Cas2, a CRISPR-associated endoribonuclease, poses a problem of mixed chemistry. The site considered here is a β-sheet whose face carries aliphatic side chains alongside serines and an aspartate, while its edge exposes backbone groups next to a helix. A partner has to displace water from this surface while accommodating both its oily and its polar parts.

Target sequence: MILISYDIQDDKLRTKFSKYIKRFGHRLQYSVYEIDNSERILDNIITDINNNFMDKFSEADSVLIIKLSKTCDVIRMGYAIHEESDIVIV

Starting binder, 90 residues: MTQKEKNLIDLRATLKMLLRLKKETKSKAIKSLIKQFIALIEFMIKAVKSGEKSFSLEMFENAYVKYKGKYLKFGGAEPLLNYIAEEVAQ

Backbone model:
Amino acid sequence: MILISYDIQDDKLRTKFSKYIKRFGHRLQYSVYEIDNSERILDNIITDINNNFMDKFSEADSVLIIKLSKTCDVIRMGYAIHEESDIVIV
Amino acid sequence: MTQKEKNLIDLRATLKMLLRLKKETKSKAIKSLIKQFIALIEFMIKAVKSGEKSFSLEMFENAYVKYKGKYLKFGGAEPLLNYIAEEVAQ
């Protein structure tokens, strides 16, 4: 799951950014979106922010993107696997 | 203690810290970032309390931040919190 939150002061820029983000996900609440869980989509969003939005943001504008892992790392107590690799043991 | 209760304790502790840092900072830029982090944490708390999701701070794999014209990447919730605390202390 990928969550995006933003605080953009300019109304036109905020609307443009929200319309852009809606292409990849849906709104959970004001200024908080869930994005499709894809590394490619995440990389595209970061690239587009850097290329098409960053120059337009003011110093008081912020974007926060959180990638949440679904990882259920089940590690058995007292079991260590060789120094070269970590192995999840159920 | 249940896993749900452990997750809520961690999320609520994070929220409490962010609220304190928000009050302490004189920077509009860092306050904007704190507000966005608060919004995400509050959403996660609500979802855990309702039983809708099993969010935890340990699920934070990456945090990507656009802040003061910079792209910043953090490997979890705690590195991001530490960065914010250091910025507030300046």

The binder lays its second helix across the sheet, follows with a loop, and pairs its first strand with the target's edge strand. Every structure described is a prediction, and every judgment of binding is drawn from those models without any measurement. Each round applies one or two swaps to the working design, meaning the best binder so far, and only an improvement is carried forward.

## Round 1: Phe55→Ser

Phe55→Ser reduces predicted binding, so the starting sequence remains the working design. From the binder's loop, the phenyl ring rests against target Met1 and Leu68, whereas serine keeps no lasting contact. A small hydroxyl side chain probably leaves this nonpolar patch uncovered.

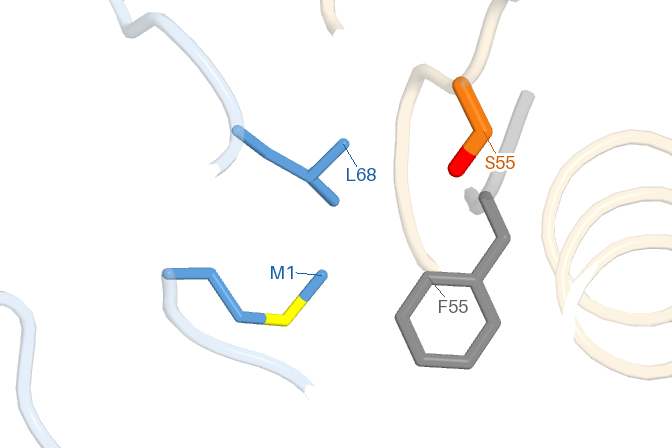
Phe55→Ser, with the old side chain in gray, the new one in orange, and target Met1 and Leu68 in blue. Dashes in these pictures mark polar contacts in a single prediction; the text counts only contacts that most of the models share.

## Round 2: Lys70→Ala/Leu80→Arg

With Lys70→Ala/Leu80→Arg, predicted binding is greatly reduced. Binder Lys70, in the second strand, only grazes target Met54, and binder Leu80, in the third helix, only grazes target Leu64. The variant cannot be placed reliably on the target, so its contacts are unknown. A charged arginine may disrupt nonpolar packing, but the two swaps cannot be judged separately.

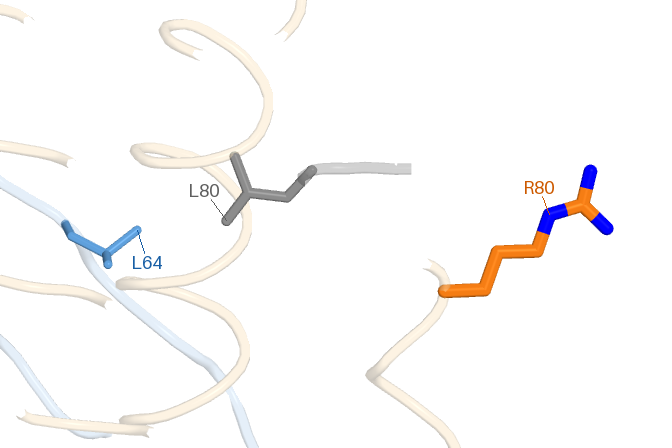
Leu80→Arg near target Leu64, with the variant superimposed on the earlier design's pose.

## Round 3: Leu40→Ile

Leu40→Ile improves predicted binding and enters the working design. In the binder's second helix, leucine touches target Leu3, Ser5 and Leu64; isoleucine keeps the last two and trades Leu3 for Ile66. Since the isomers share size and nonpolar character, the gain probably comes from shape, with branching nearer the backbone fitting the sheet better.

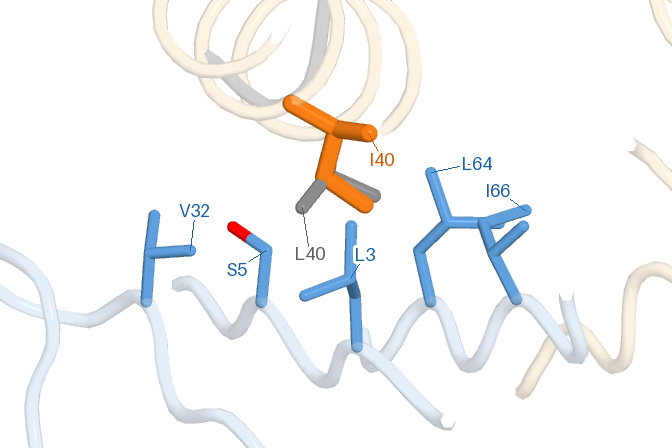
Leu40→Ile among target Leu3, Ser5, Val32, Leu64 and Ile66.

## Round 4: Gln36→Phe

Predicted binding is sharply reduced by Gln36→Phe. The glutamine, also in the second helix, hydrogen-bonds to target Ser5 and the backbone of Tyr6, lying against both as well as Asp7 and Leu64. Phenylalanine makes neither bond and touches target Ser31 in place of Leu64. A likely difficulty is bulk, as a rigid ring must now fit against a largely polar stretch of strand.

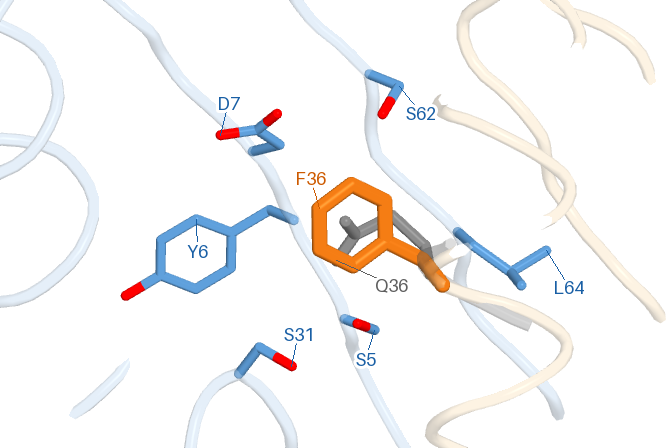
Gln36→Phe beside target Ser5, Tyr6, Asp7, Ser31 and Leu64.

## Round 5: Asn7→Ser

Asn7→Ser leaves predicted binding essentially unchanged. Neither residue, in the binder's first helix, holds a steady contact with the target. A backbone hydrogen bond gained elsewhere, from binder Met59 to target Ser69, brings no evident benefit.

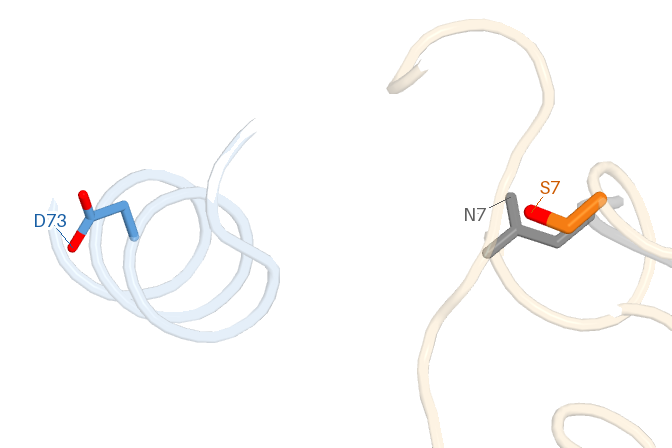
Asn7→Ser, shown with target Asp73.

## Round 6: Ala39→Thr

After Ala39→Thr, predicted binding is about the same. Either side chain in this second-helix position merely brushes target Ser5, Gln29 and Val32. Nearby, binder Ile40 shifts from target Leu64 and Ile66 to Leu3, and binder Leu33 leaves target Leu64, apparently at no net cost.

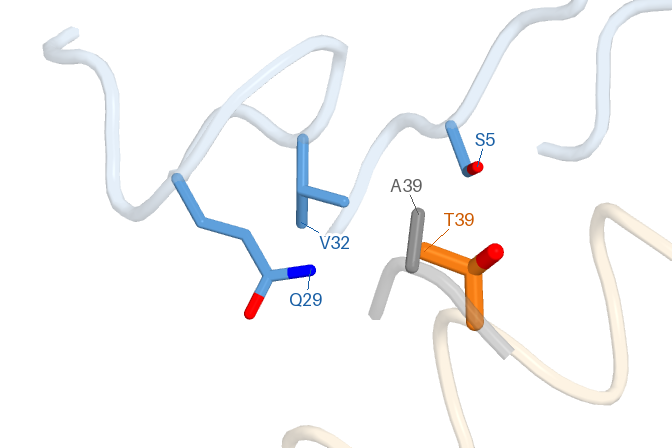
Ala39→Thr near target Ser5, Gln29 and Val32.

## Round 7: Asn7→Asp

Predicted binding is effectively unchanged by Asn7→Asp. Like the amide it replaces, the carboxylate finds no regular partner on the target, which may be why the charge matters little. Elsewhere, binder Met44 gains contact with target Leu68 while binder Ile40 loses target Ile66.

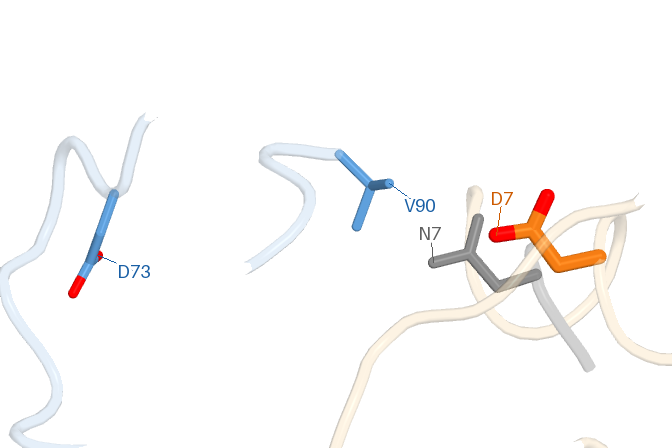
Asn7→Asp, shown with target Asp73 and Val90.

## Round 8: Gln36→Ala

Gln36→Ala improves predicted binding and joins Ile40 in the working design. The glutamine's side-chain hydrogen bonds disappear, but alanine still sits against target Ser5 and Tyr6, and its backbone bonds to Ser5. Binder Ser32 gains hydrogen bonds to the backbones of target Asp7 and Ser62. Against this, binder Lys35 loses its salt bridge to target Asp7, and binder Leu33 and Ile40 lose touch with target Leu64.

Alanine and phenylalanine both give up the amide, with opposite results, which points to size as the deciding property. A methyl group may let the helix settle where its neighbors bond better.

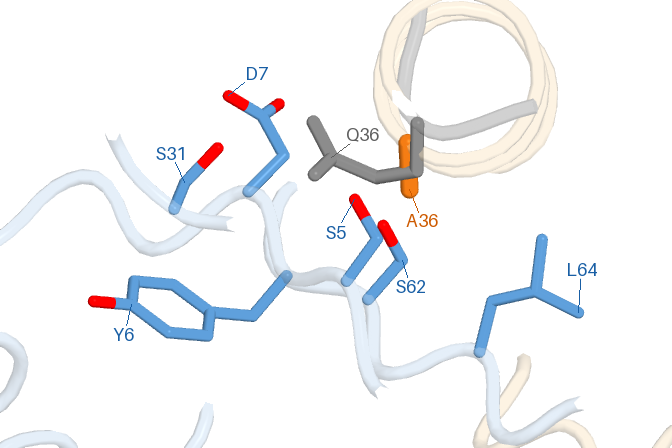
Gln36→Ala beside target Ser5, Tyr6, Asp7, Ser62 and Leu64.

## Round 9: Phe43→Tyr/Lys66→Phe

Predicted binding is improved by Phe43→Tyr/Lys66→Phe, and both swaps are carried forward. In the second helix, tyrosine keeps the ring's contacts with target Leu3 and Leu28 but drops Gln29. In the first strand, lysine had touched target Met54 and Phe57 and bonded to the backbones of Ser58 and Asp61. Phenylalanine instead nestles among target Ile46, Ile49, Met54 and Val63, preserving the backbone pairing with Val63.

Binder Ala39 also gains a backbone hydrogen bond to target Gln29, and binder Ile40 regains target Leu64. The new ring suits its hydrophobic surroundings, but the credit belongs to the pair.

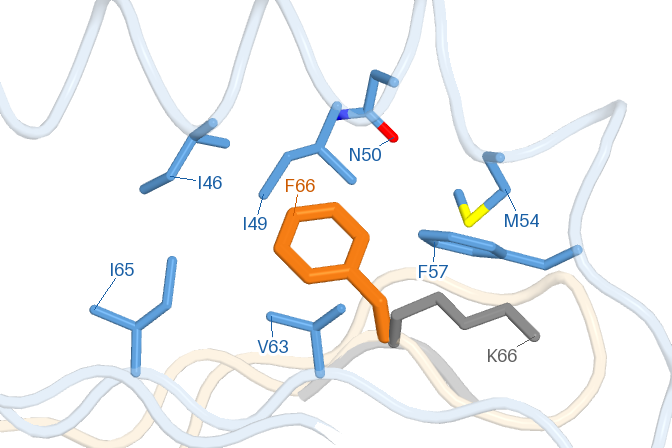
Lys66→Phe among target Ile46, Ile49, Met54, Phe57 and Val63.

## Round 10: Tyr43→Gln/Val65→Ile

Tyr43→Gln/Val65→Ile makes no appreciable difference to predicted binding. Glutamine gives up the ring's contacts with target Leu3 and Leu28 and hydrogen-bonds to target Gln29, which loses its bond to binder Ala39. At binder position 65, in the first strand, either residue only skims target Val63 and Leu64. Polar contact may offset lost packing, though the paired swaps leave this uncertain.

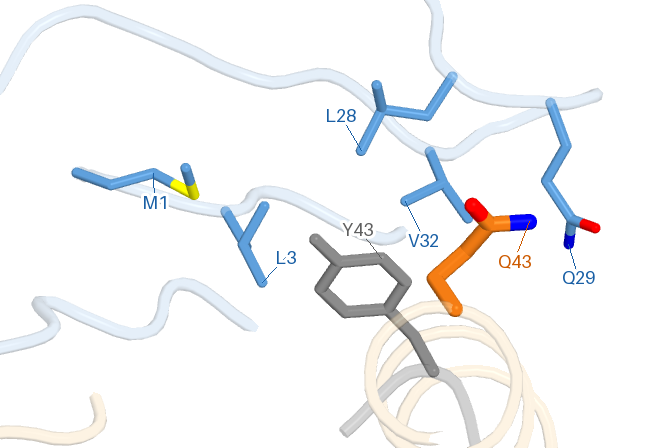
Tyr43→Gln near target Leu3, Leu28 and Gln29.

## Round 11: Ser54→Pro

With Ser54→Pro, predicted binding stays level. Serine in this binder loop has no persistent partner, while proline touches target Thr71. The loop seems to tolerate the stiffer residue, but the extra peripheral contact offers no clear advantage.

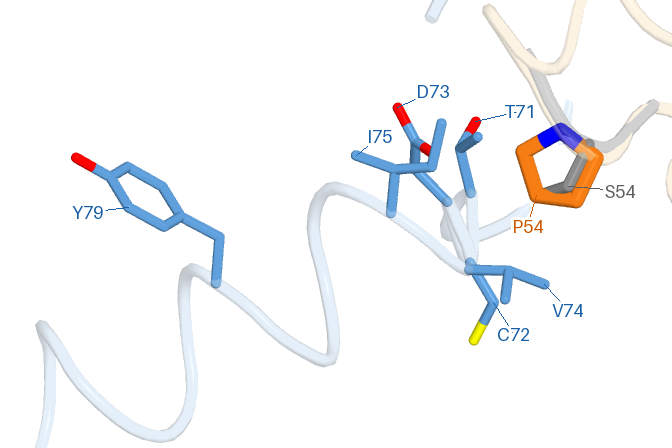
Ser54→Pro, shown with target Thr71 through Ile75 and Tyr79.

## Round 12: Lys35→Asn/Asn62→Tyr

Predicted binding is largely unaffected by Lys35→Asn/Asn62→Tyr. In the second helix, asparagine keeps lysine's contact with target Asp7 and adds a hydrogen bond. In the first strand, tyrosine retains the backbone pairing with target Lys67 and also leans against that residue. These additions may do little more than repay the cost of displacing water.

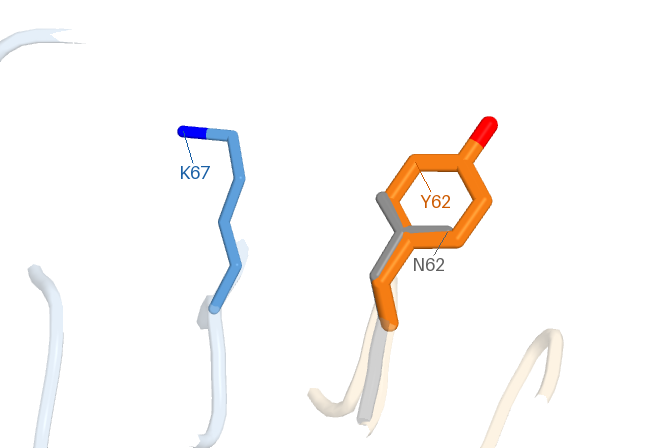
Asn62→Tyr beside target Lys67.

## Round 13: Glu61→Arg

The charge reversal Glu61→Arg leaves predicted binding about unchanged. At the start of the binder's first strand, glutamate forms a salt bridge with target Lys67. Arginine loses it and rests against target Ser69, but the backbone hydrogen bond to Lys67 survives. The ion pair appears to contribute little.

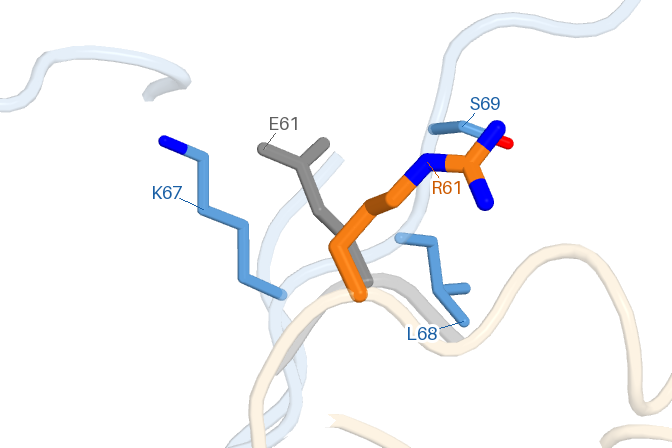
Glu61→Arg alongside target Lys67, Leu68 and Ser69.

## Round 14: Phe66→Ala

Predicted binding holds roughly steady with Phe66→Ala. Alanine keeps the contact with target Met54 and the backbone bond to Val63, but no longer packs against Ile46, Ile49 or Val63. New contacts may compensate: binder Lys53, Tyr67 and Tyr71 meet target Met1, Ser62 and Asn50, respectively. The ring is thus dispensable in the model, a caution against attributing the gain in round 9 to its packing.

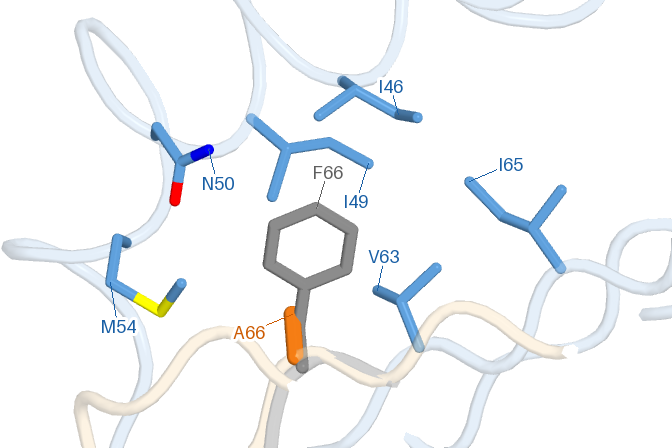
Phe66→Ala among target Ile46, Ile49, Met54 and Val63.

## Round 15: Glu61→Ala

Glu61→Ala has no clear effect on predicted binding. Like arginine, alanine forfeits the salt bridge to target Lys67, touches Ser69 and preserves the backbone pairing. That acidic, basic and neutral residues fare alike suggests this position works mainly through its main chain.

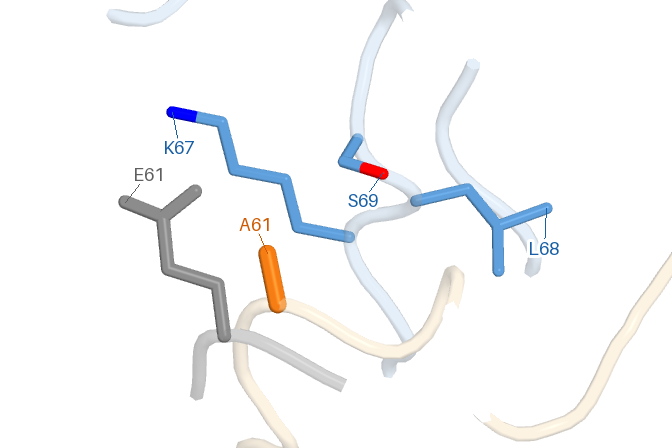
Glu61→Ala alongside target Lys67, Leu68 and Ser69.

## Round 16: Lys70→Glu

Following Lys70→Glu, predicted binding is much as before. Both side chains make only glancing contact with target Met54 from the binder's second strand. This tolerance makes Leu80→Arg the likelier cause of the loss in round 2, although neither swap from that round is tested alone.

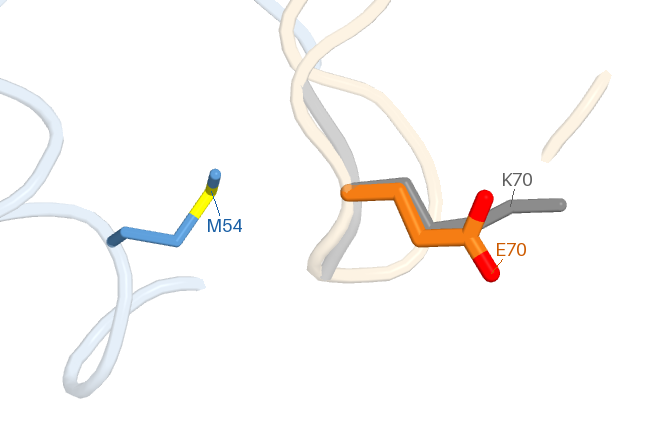
Lys70→Glu near target Met54.

## Round 17: Ser32→Ile

Ser32→Ile reduces predicted binding. From the second helix, serine hydrogen-bonds to the side chains of target Asp7 and Ser62 and to the backbones of Asp7, Ala60 and Ser62. Isoleucine touches target Asp7, Ala60 and Asp61 but makes none of those bonds, and binder Leu33 loses its backbone bond to target Ser62. Covering polar groups without bonding to them probably costs more than is recovered by other changes, including a restored salt bridge from binder Lys35 to target Asp7.

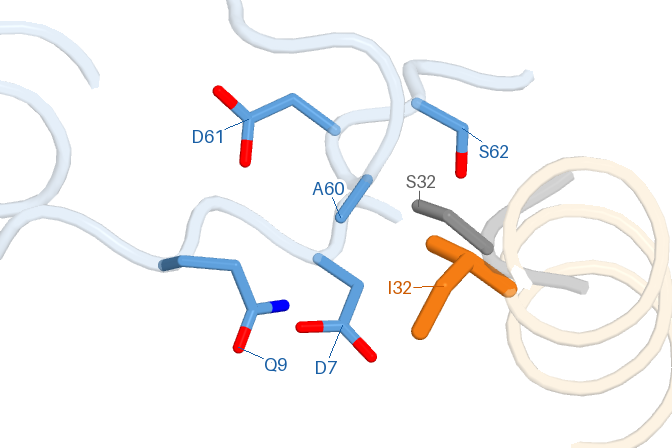
Ser32→Ile among target Asp7, Ala60, Asp61 and Ser62.

## Round 18: Tyr71→Phe

Predicted binding is essentially unchanged with Tyr71→Phe. Both rings reach from the binder's second strand to target Ile46, so the hydroxyl seems unnecessary for this contact.

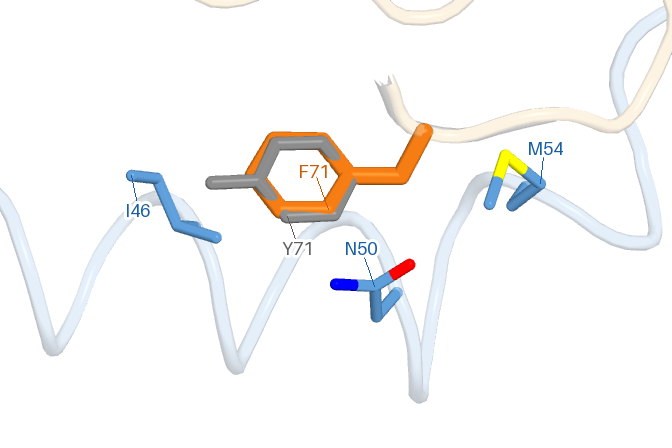
Tyr71→Phe near target Ile46, Asn50 and Met54.

## What the site favors

The best design overall is the working design from round 9, carrying Gln36→Ala/Leu40→Ile/Phe43→Tyr/Lys66→Phe. Its predicted binding is greatly improved over the start, and its interface is modelled with confidence.

Final sequence: MTQKEKNLIDLRATLKMLLRLKKETKSKAIKSLIKAFIAIIEYMIKAVKSGEKSFSLEMFENAYVFYKGKYLKFGGAEPLLNYIAEEVAQ

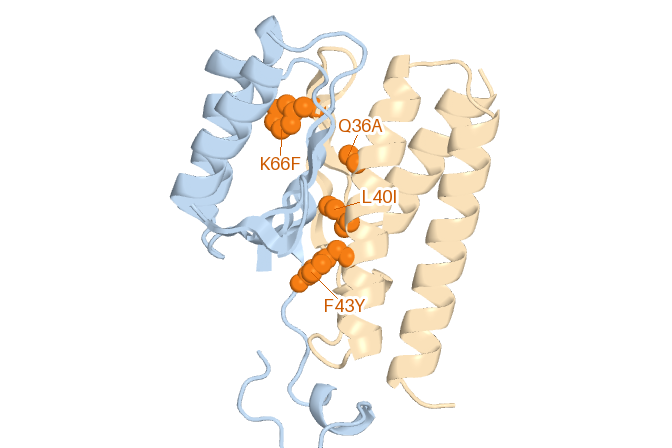
The final complex, with the target in pale blue, the binder in pale orange, and side chains that differ from the start as orange spheres.

The predictions favor a binder helix whose chemistry follows the sheet beneath it. At the polar end, binder position 32 suits a serine that can bond around target Asp7 and Ser62, and position 36 does best with a small alanine over target Ser5 and Tyr6. Further along, binder position 40 prefers isoleucine to leucine against the aliphatic surface. In the binder's loop, position 55 favors a large nonpolar side chain covering target Met1 and Leu68.

Along the sheet's edge, binder residues 59, 61, 62, 64 and 66 pair with the target backbone, and the side chains tried at 61 and 62 make little difference. Binder Tyr43 and Phe66 are favored as a pair over the starting residues, though each can be replaced without clear loss. Binder Phe37, Met59, Phe60 and Tyr64 supply further hydrophobic contacts whose importance is untested.

The models argue against a bulky ring at binder position 36, a branched hydrocarbon at 32, a small polar residue at 55 and, less certainly, arginine at 80. They give little reward for extra peripheral contacts or altered surface charge, and respond most to size, shape and polarity where the binder meets the face of the sheet.